# A helical minibinder for an ArsR-type helix-turn-helix protein

Target, a bacterial HTH arsR-type domain-containing protein: MIYFNSGDQLLKFFEALSNPQRLKIIAVLSEGKQYVSQLARELNMSRPLLYLHLQKLEEANLVSSDMEILESGKAAKYYMLNSFNYEINEELIFKLASTLTMKKKN

Starting binder: SRQEEFEEILERTYKKFEKFGERKSGGDIKKYAKLFKEFEKFLSRMKKKFENNPDFDTEEGEEEFEEEFQ

Computed backbone of the complex, before any changes:
């Protein structure tokens, strides 16, 4: 059974995982949902940089998010991992390569 | 370094957005969430400009923030 619908989706998956900070984000989220402030502290990362990484993970459908009001009255966003277990092999690439449309930038 | 300057502009605009968003939303979570989505788009645009333009000027990026989030 194929979990990817297109080569572009497969490429976004690889692009999202091809970064050490994003792999660390996934590792933290694998243990449960986290507020962005908690993630930033755990990873020693500024919140705007963290949001950029989370956007990349969201584009690959690896995380989901929602926003809520805290007891302090401030809005806070939290993230959770969309669990995944894909098998990557040359047959998958062969089936999906013809659907690729994305240009890869440096 | 160029990377550190980029991260500093992101941090400054994020802090400015927090004040702007609280003021504009007036405590309405739905209004704040819409404003925050626009800010996330701004962050994405700045990242793309930083990646694609070696001469990207951080002052220009901050000016774009000020024009967009009035």

All structures and binding effects described here came from computation, not from experiment.

## The surface around the target's Pro48 and Tyr51

The first mutant had phenylalanine in place of Tyr14 on the binder's first helix and leucine in place of Phe36 on its second. It was predicted to perform better than the starting design. Phe14 kept the tyrosine's contacts with the target's Arg47, Pro48 and Tyr51, suggesting that the ring mattered more than the hydroxyl. Leu36 stayed against Tyr51 but exchanged the target's Met67 for Lys77, and the binder's Glu40 also settled against Tyr51. Either mutation could have been responsible, and both were carried into the current lead.

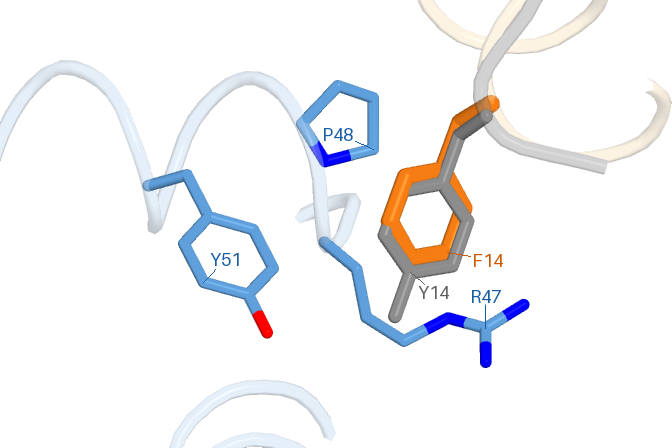
Phenylalanine (orange) in place of Tyr14 (gray), with the target's Arg47, Pro48 and Tyr51 (blue). Here and below, any dashes link polar atoms that lie close in one sampled model; the text follows the consensus of the predictions, so the two can differ.

Glutamine in place of Glu22, phenylalanine in place of Tyr32 and valine in place of Leu43 greatly destabilized the modelled complex. Gln22 traded a salt bridge with the target's Lys74 for packing and a hydrogen bond to the backbone of Ala75. Phe32 still lay against the target's Met67 and Ala75, while the shorter Val43 touched Pro48 and Leu52 but no longer Tyr51. The binder's Glu40 also lost its bonds to the target's Gln55 and Lys77. New contacts elsewhere apparently could not compensate.

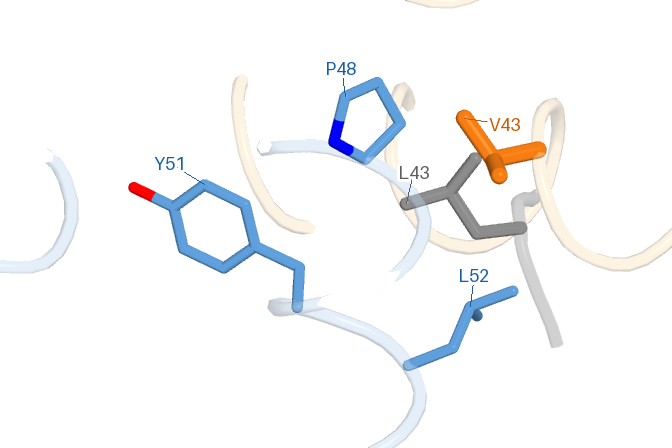
Valine in place of Leu43, with the target's Pro48, Tyr51 and Leu52.

In the computational screen, isoleucine in place of Phe14 with methionine in place of Glu40 was predicted to weaken binding sharply. No reliable bound arrangement emerged. Isoleucine lacked the flat ring that had covered the target's Pro48 and Tyr51, and methionine could not reproduce glutamate's salt bridge to Lys77.

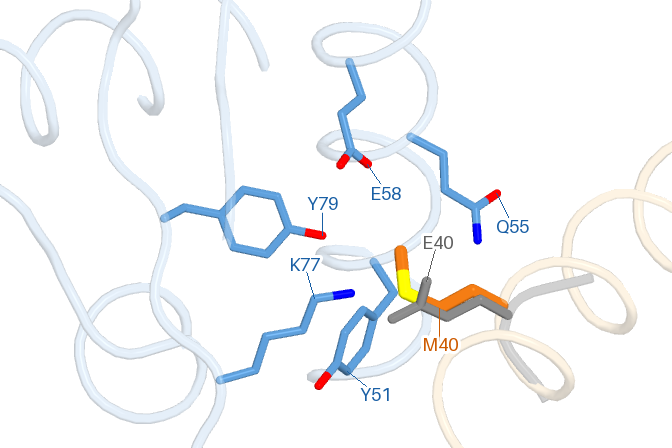
Methionine in place of Glu40, overlaid on the lead's pose near the target's Tyr51, Gln55 and Lys77.

## Contacts near the target's Leu52, Arg47 and strands

With methionine in place of Leu10 and leucine in place of Lys47, the binder was predicted to perform worse than the current lead. Each newcomer kept its predecessor's target partner, Pro48 and Leu52 respectively. The binder's Leu43, however, lost Leu52, which may have outweighed a new salt bridge between its Glu11 and the target's Arg47.

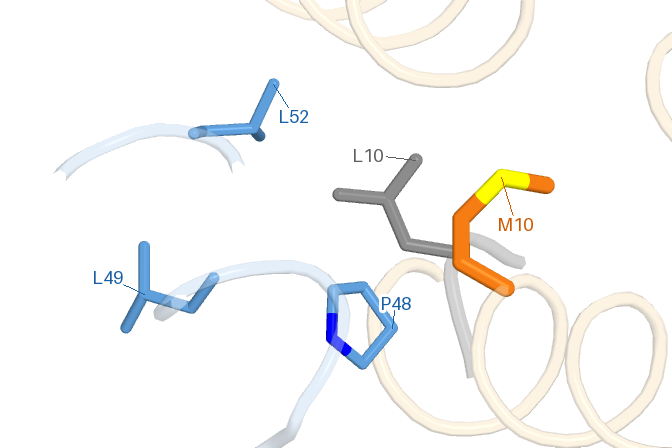
Methionine in place of Leu10, with the target's Pro48, Leu49 and Leu52.

Tryptophan in place of Glu18, together with isoleucine in place of Lys47, strongly destabilized the computed complex. The binder's position became uncertain. Tryptophan could not replace the salt bridge to the target's Arg47, and branched isoleucine may have fitted Leu52 less well than lysine's flexible chain.

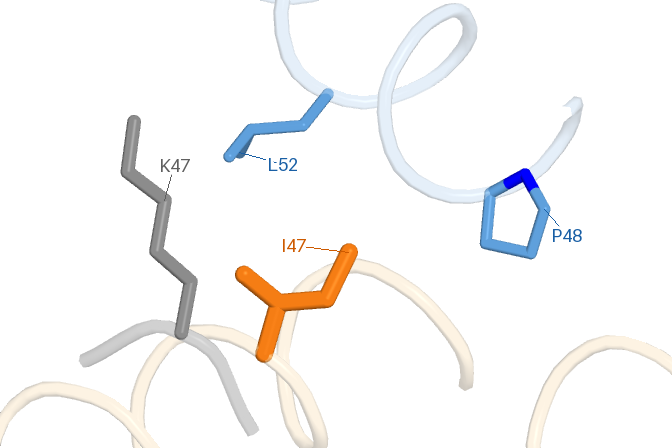
Isoleucine in place of Lys47, with the target's Pro48 and Leu52.

Leucine in place of Ile29 and methionine in place of Lys47 were predicted to weaken binding. Leu29 retained the target's strand residues Met67, Glu68 and Ile69 and added Ala75, Met47 still met Leu52, and the binder's Glu11 again paired with the target's Arg47. These contacts did not explain the decline.

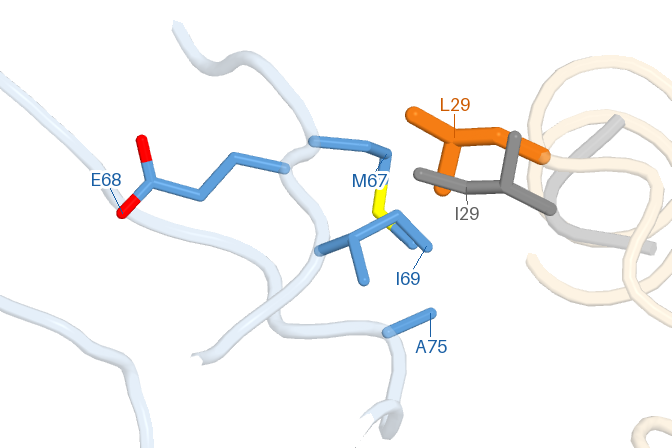
Leucine in place of Ile29, with the target's Met67, Glu68, Ile69 and Ala75.

## Nonpolar packing and the target's Gln55 and Lys77

A mutant with tryptophan in place of Glu7, isoleucine in place of Phe14 and aspartate in place of Leu43 was expected to perform far worse than the current lead. It could not be placed with confidence. It added bulk where Glu7 had touched the target's Leu49, removed the ring at position 14, and put a charge where leucine had nestled among the target's Pro48, Tyr51 and Leu52. Burying a carboxylate there would probably be costly.

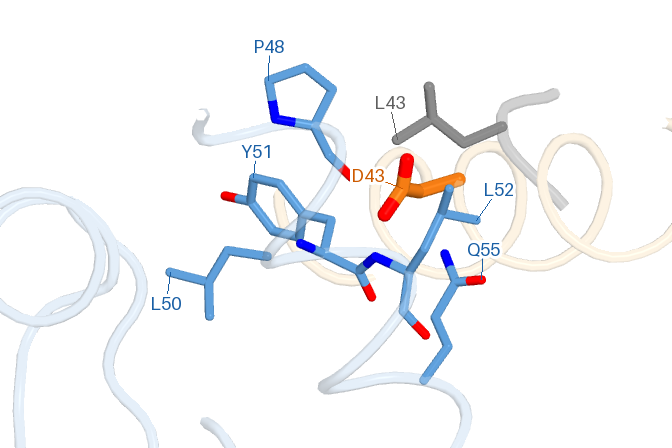
Aspartate in place of Leu43, overlaid on the lead's pose near the target's Pro48, Tyr51 and Leu52.

Tyrosine in place of Glu18 and aspartate in place of Glu40 severely destabilized the predicted complex, leaving no dependable pose. Tyrosine removed the charge paired with the target's Arg47. Aspartate kept its charge but, one methylene shorter, may have fallen short of the target's Gln55 and Lys77.

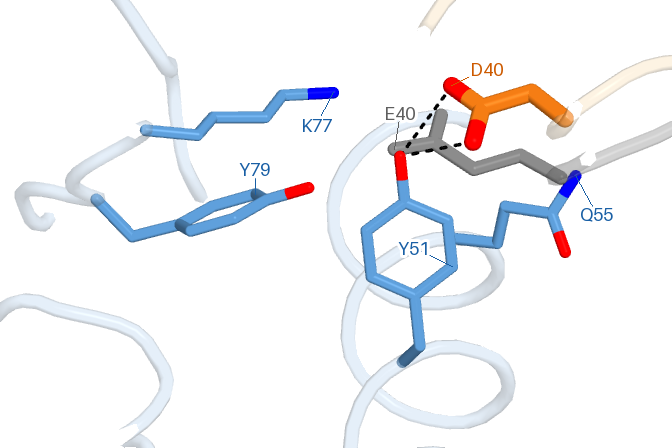
Aspartate in place of Glu40, with the target's Tyr51, Gln55 and Lys77.

The screen predicted much weaker binding for methionine in place of Leu10, leucine in place of Ile29 and proline in place of Leu36. The binding mode was unresolved. The first two mutations had each appeared in mutants that still docked, so suspicion fell on proline, which could have kinked the second helix where leucine had met the target's Tyr51 and Lys77.

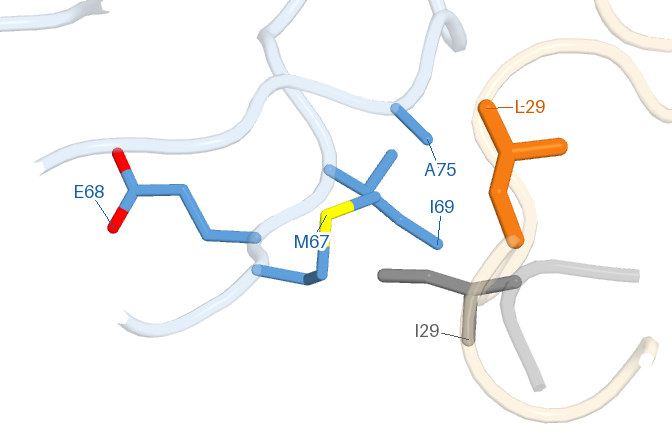
Leucine in place of Ile29, overlaid on the lead's pose near the target's Met67, Glu68, Ile69 and Ala75.

With asparagine in place of Leu36 and valine in place of Glu40, predicted performance fell far below the current lead's. Asn36 formed hydrogen bonds to the target's Tyr51 and Lys77 and touched Met67, while the binder's Ser44 bonded to the target's Gln55. Val40 rested against Tyr51 and Gln55 but lacked the salt bridge. The new hydrogen bonds seemed a poor exchange for leucine's packing and glutamate's charge.

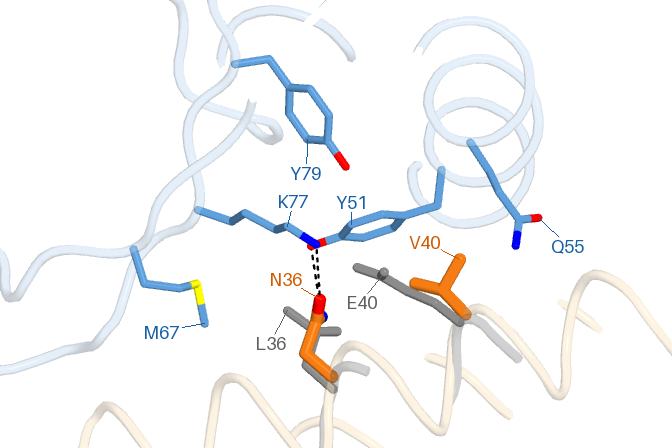
Valine in place of Glu40 and asparagine in place of Leu36, with the target's Tyr51, Gln55, Met67 and Lys77.

## The first helix and the target's Ser46 and Leu49

Asparagine in place of Glu11, arginine in place of Phe20 and alanine in place of Gly21 stabilized the modelled complex. Glu11 had only grazed the target's Ser46, Arg47 and Pro48, whereas Asn11 made a hydrogen bond to the loop residue Ser46. Positions 20 and 21 had no lasting target contact before or after, although alanine generally supports a helix better than glycine. The contributions could not be separated, and all three mutations joined the current lead.

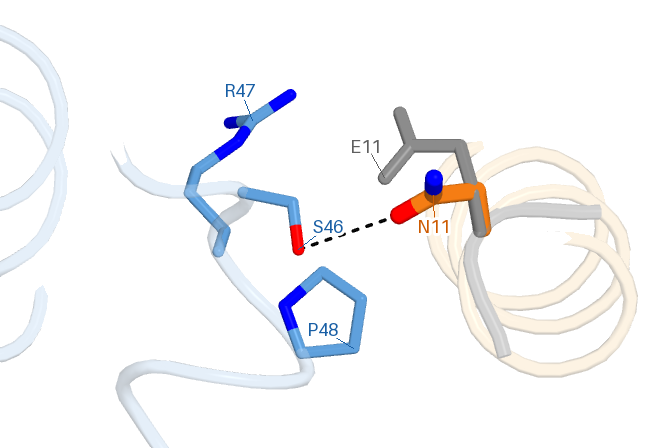
Asparagine in place of Glu11, with the target's Ser46, Arg47 and Pro48.

Alanine in place of Glu7, valine in place of Glu22 and valine in place of Leu43 were predicted to weaken binding greatly. No trustworthy pose was found. All three shortened side chains, plausibly giving up contact with the target's Leu49, the salt bridge to Lys74 and some packing against Tyr51.

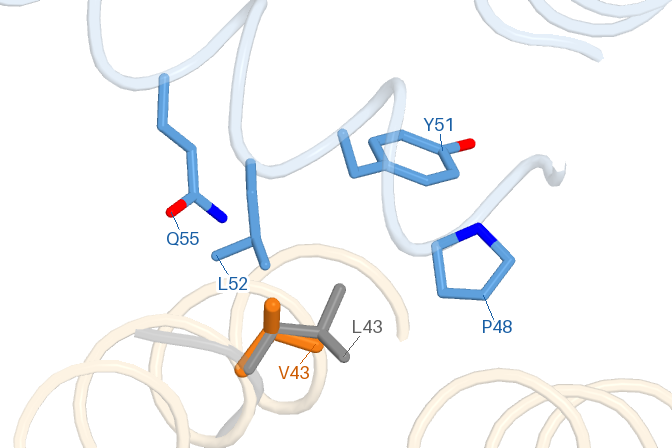
Valine in place of Leu43, overlaid on the lead's pose near the target's Pro48, Tyr51 and Leu52.

The mutant bearing lysine in place of Glu7, tyrosine in place of Asn11 and tyrosine in place of Glu18 was predicted to fare far worse than the current lead. It reversed a charge beside the target's Leu49 and replaced the partners of Ser46 and Arg47 with bulky rings. Like the earlier mutants lacking Glu18, it had no well-defined pose.

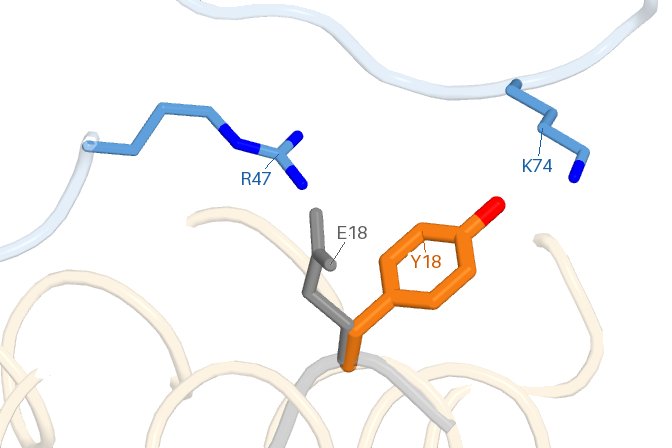
Tyrosine in place of Glu18, overlaid on the lead's pose near the target's Arg47 and Lys74.

## The edges of the interface

Aspartate in place of Glu7, isoleucine in place of Leu10 and arginine in place of Ala33 heavily destabilized the computed complex. Ile10 still touched the target's Pro48, and Arg33 packed against Met67, which alanine had only brushed, while forming a salt bridge with Asp66. But Asp7 no longer reached the target's Leu49, and the binder's Leu43 lost Tyr51, perhaps the costlier changes.

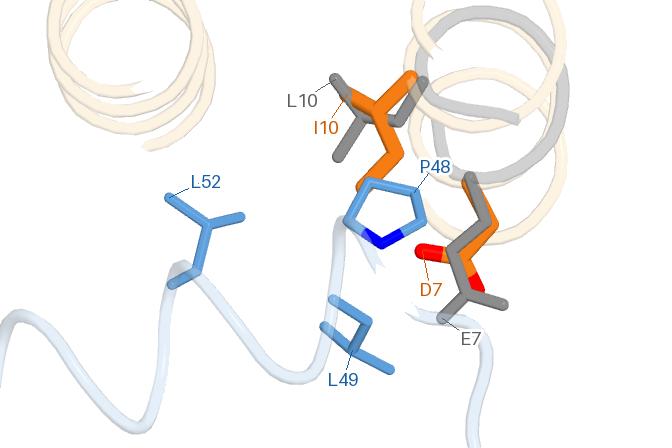
Isoleucine in place of Leu10 and aspartate in place of Glu7, with the target's Pro48, Leu49 and Leu52.

Alanine in place of Glu8, aspartate in place of Asn11 and lysine in place of Ser44 were predicted to leave binding about unchanged. Position 8 remained without a stable target contact, and Asp11 lost the hydrogen bond to the target's Ser46. Lys44, replacing a marginally involved serine, paired with the target's Glu59, while the binder's Glu22 lost its bridge to Lys74. Gains and losses may have cancelled, and the current lead was retained.

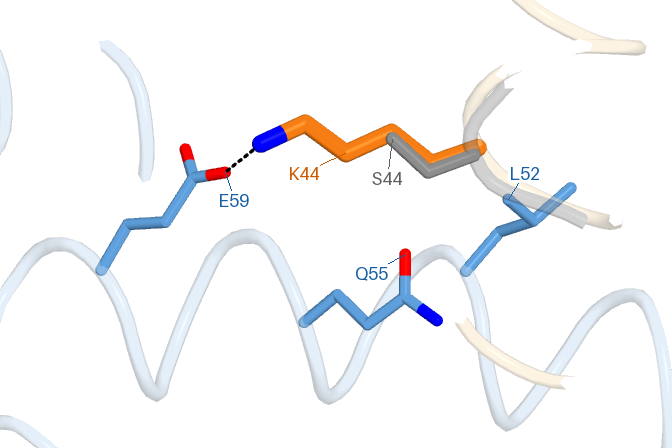
Lysine in place of Ser44, with the target's Leu52, Gln55 and Glu59.

With phenylalanine in place of Glu7 and tryptophan in place of Tyr32, the binder was expected to perform far worse than the current lead. Phe7 scarcely met the target's Leu49, and Trp32 merely kept the tyrosine's partners, Met67 and Ala75. So small a change in contacts did not account for so large a drop.

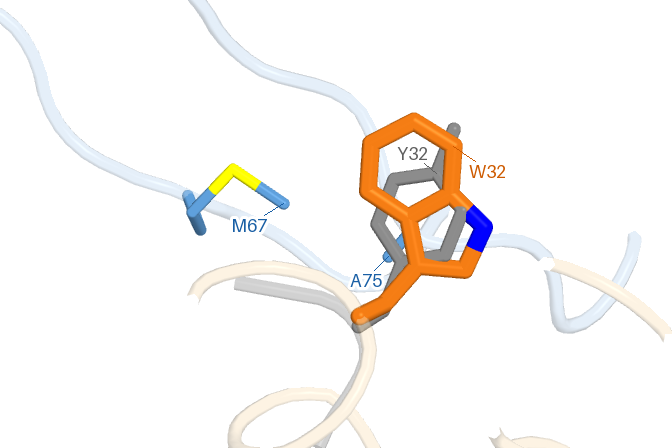
Tryptophan in place of Tyr32, with the target's Met67 and Ala75.

Leucine in place of Glu7, glutamate in place of Asn11 and tryptophan in place of Ala33 greatly destabilized the predicted complex. Leu7 only skimmed the target's Leu49, and Glu11 lacked the bond to Ser46. Trp33 packed against the target's Met67, but the binder's Tyr32 lost Ala75 and its Leu43 lost Tyr51. As with arginine, bulk at position 33 may have shifted the second helix.

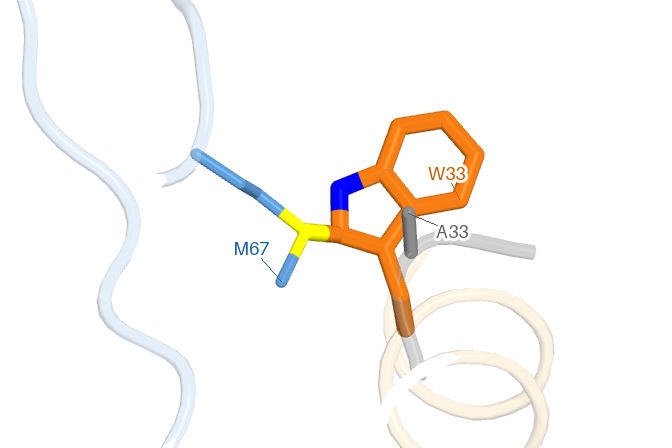
Tryptophan in place of Ala33, with the target's Met67.

## What the target asks of a binder

The best design carried the mutations to Asn11, Phe14, Arg20, Ala21 and Leu36. It had a confidently modelled interface and was predicted to bind far better than the starting design.

Final binder: SRQEEFEEILNRTFKKFEKRAERKSGGDIKKYAKLLKEFEKFLSRMKKKFENNPDFDTEEGEEEFEEEFQ

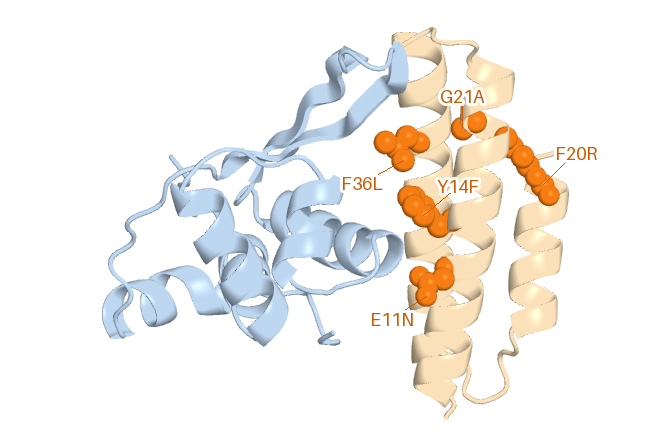
The final complex, with the target pale blue, the binder pale orange and the mutated side chains as orange spheres.

Because mutations always came in groups, preferences at single positions remained inferences. The predictions favored a nonpolar core on the binder: phenylalanine at 14 and leucines at 10, 36 and 43 over the target's Pro48, Tyr51 and Leu52, with Ile29 and Tyr32 against the strands around Met67. Around it they favored glutamates at 18 and 40 for the target's Arg47 and Lys77, and less strictly at 22 for Lys74. The binder's Glu7 and Lys47, beside the target's Leu49 and Leu52, were best left alone. Asparagine at 11 suited the target's Ser46, though its hydrogen bond appeared dispensable.

The predictions disfavored losing the ring at 14, neutralizing or shortening the glutamates at 18 and 40, shrinking or charging position 43, placing proline or asparagine at 36, and enlarging positions 32 or 33. Added peripheral contacts did not rescue mutants that disturbed the core.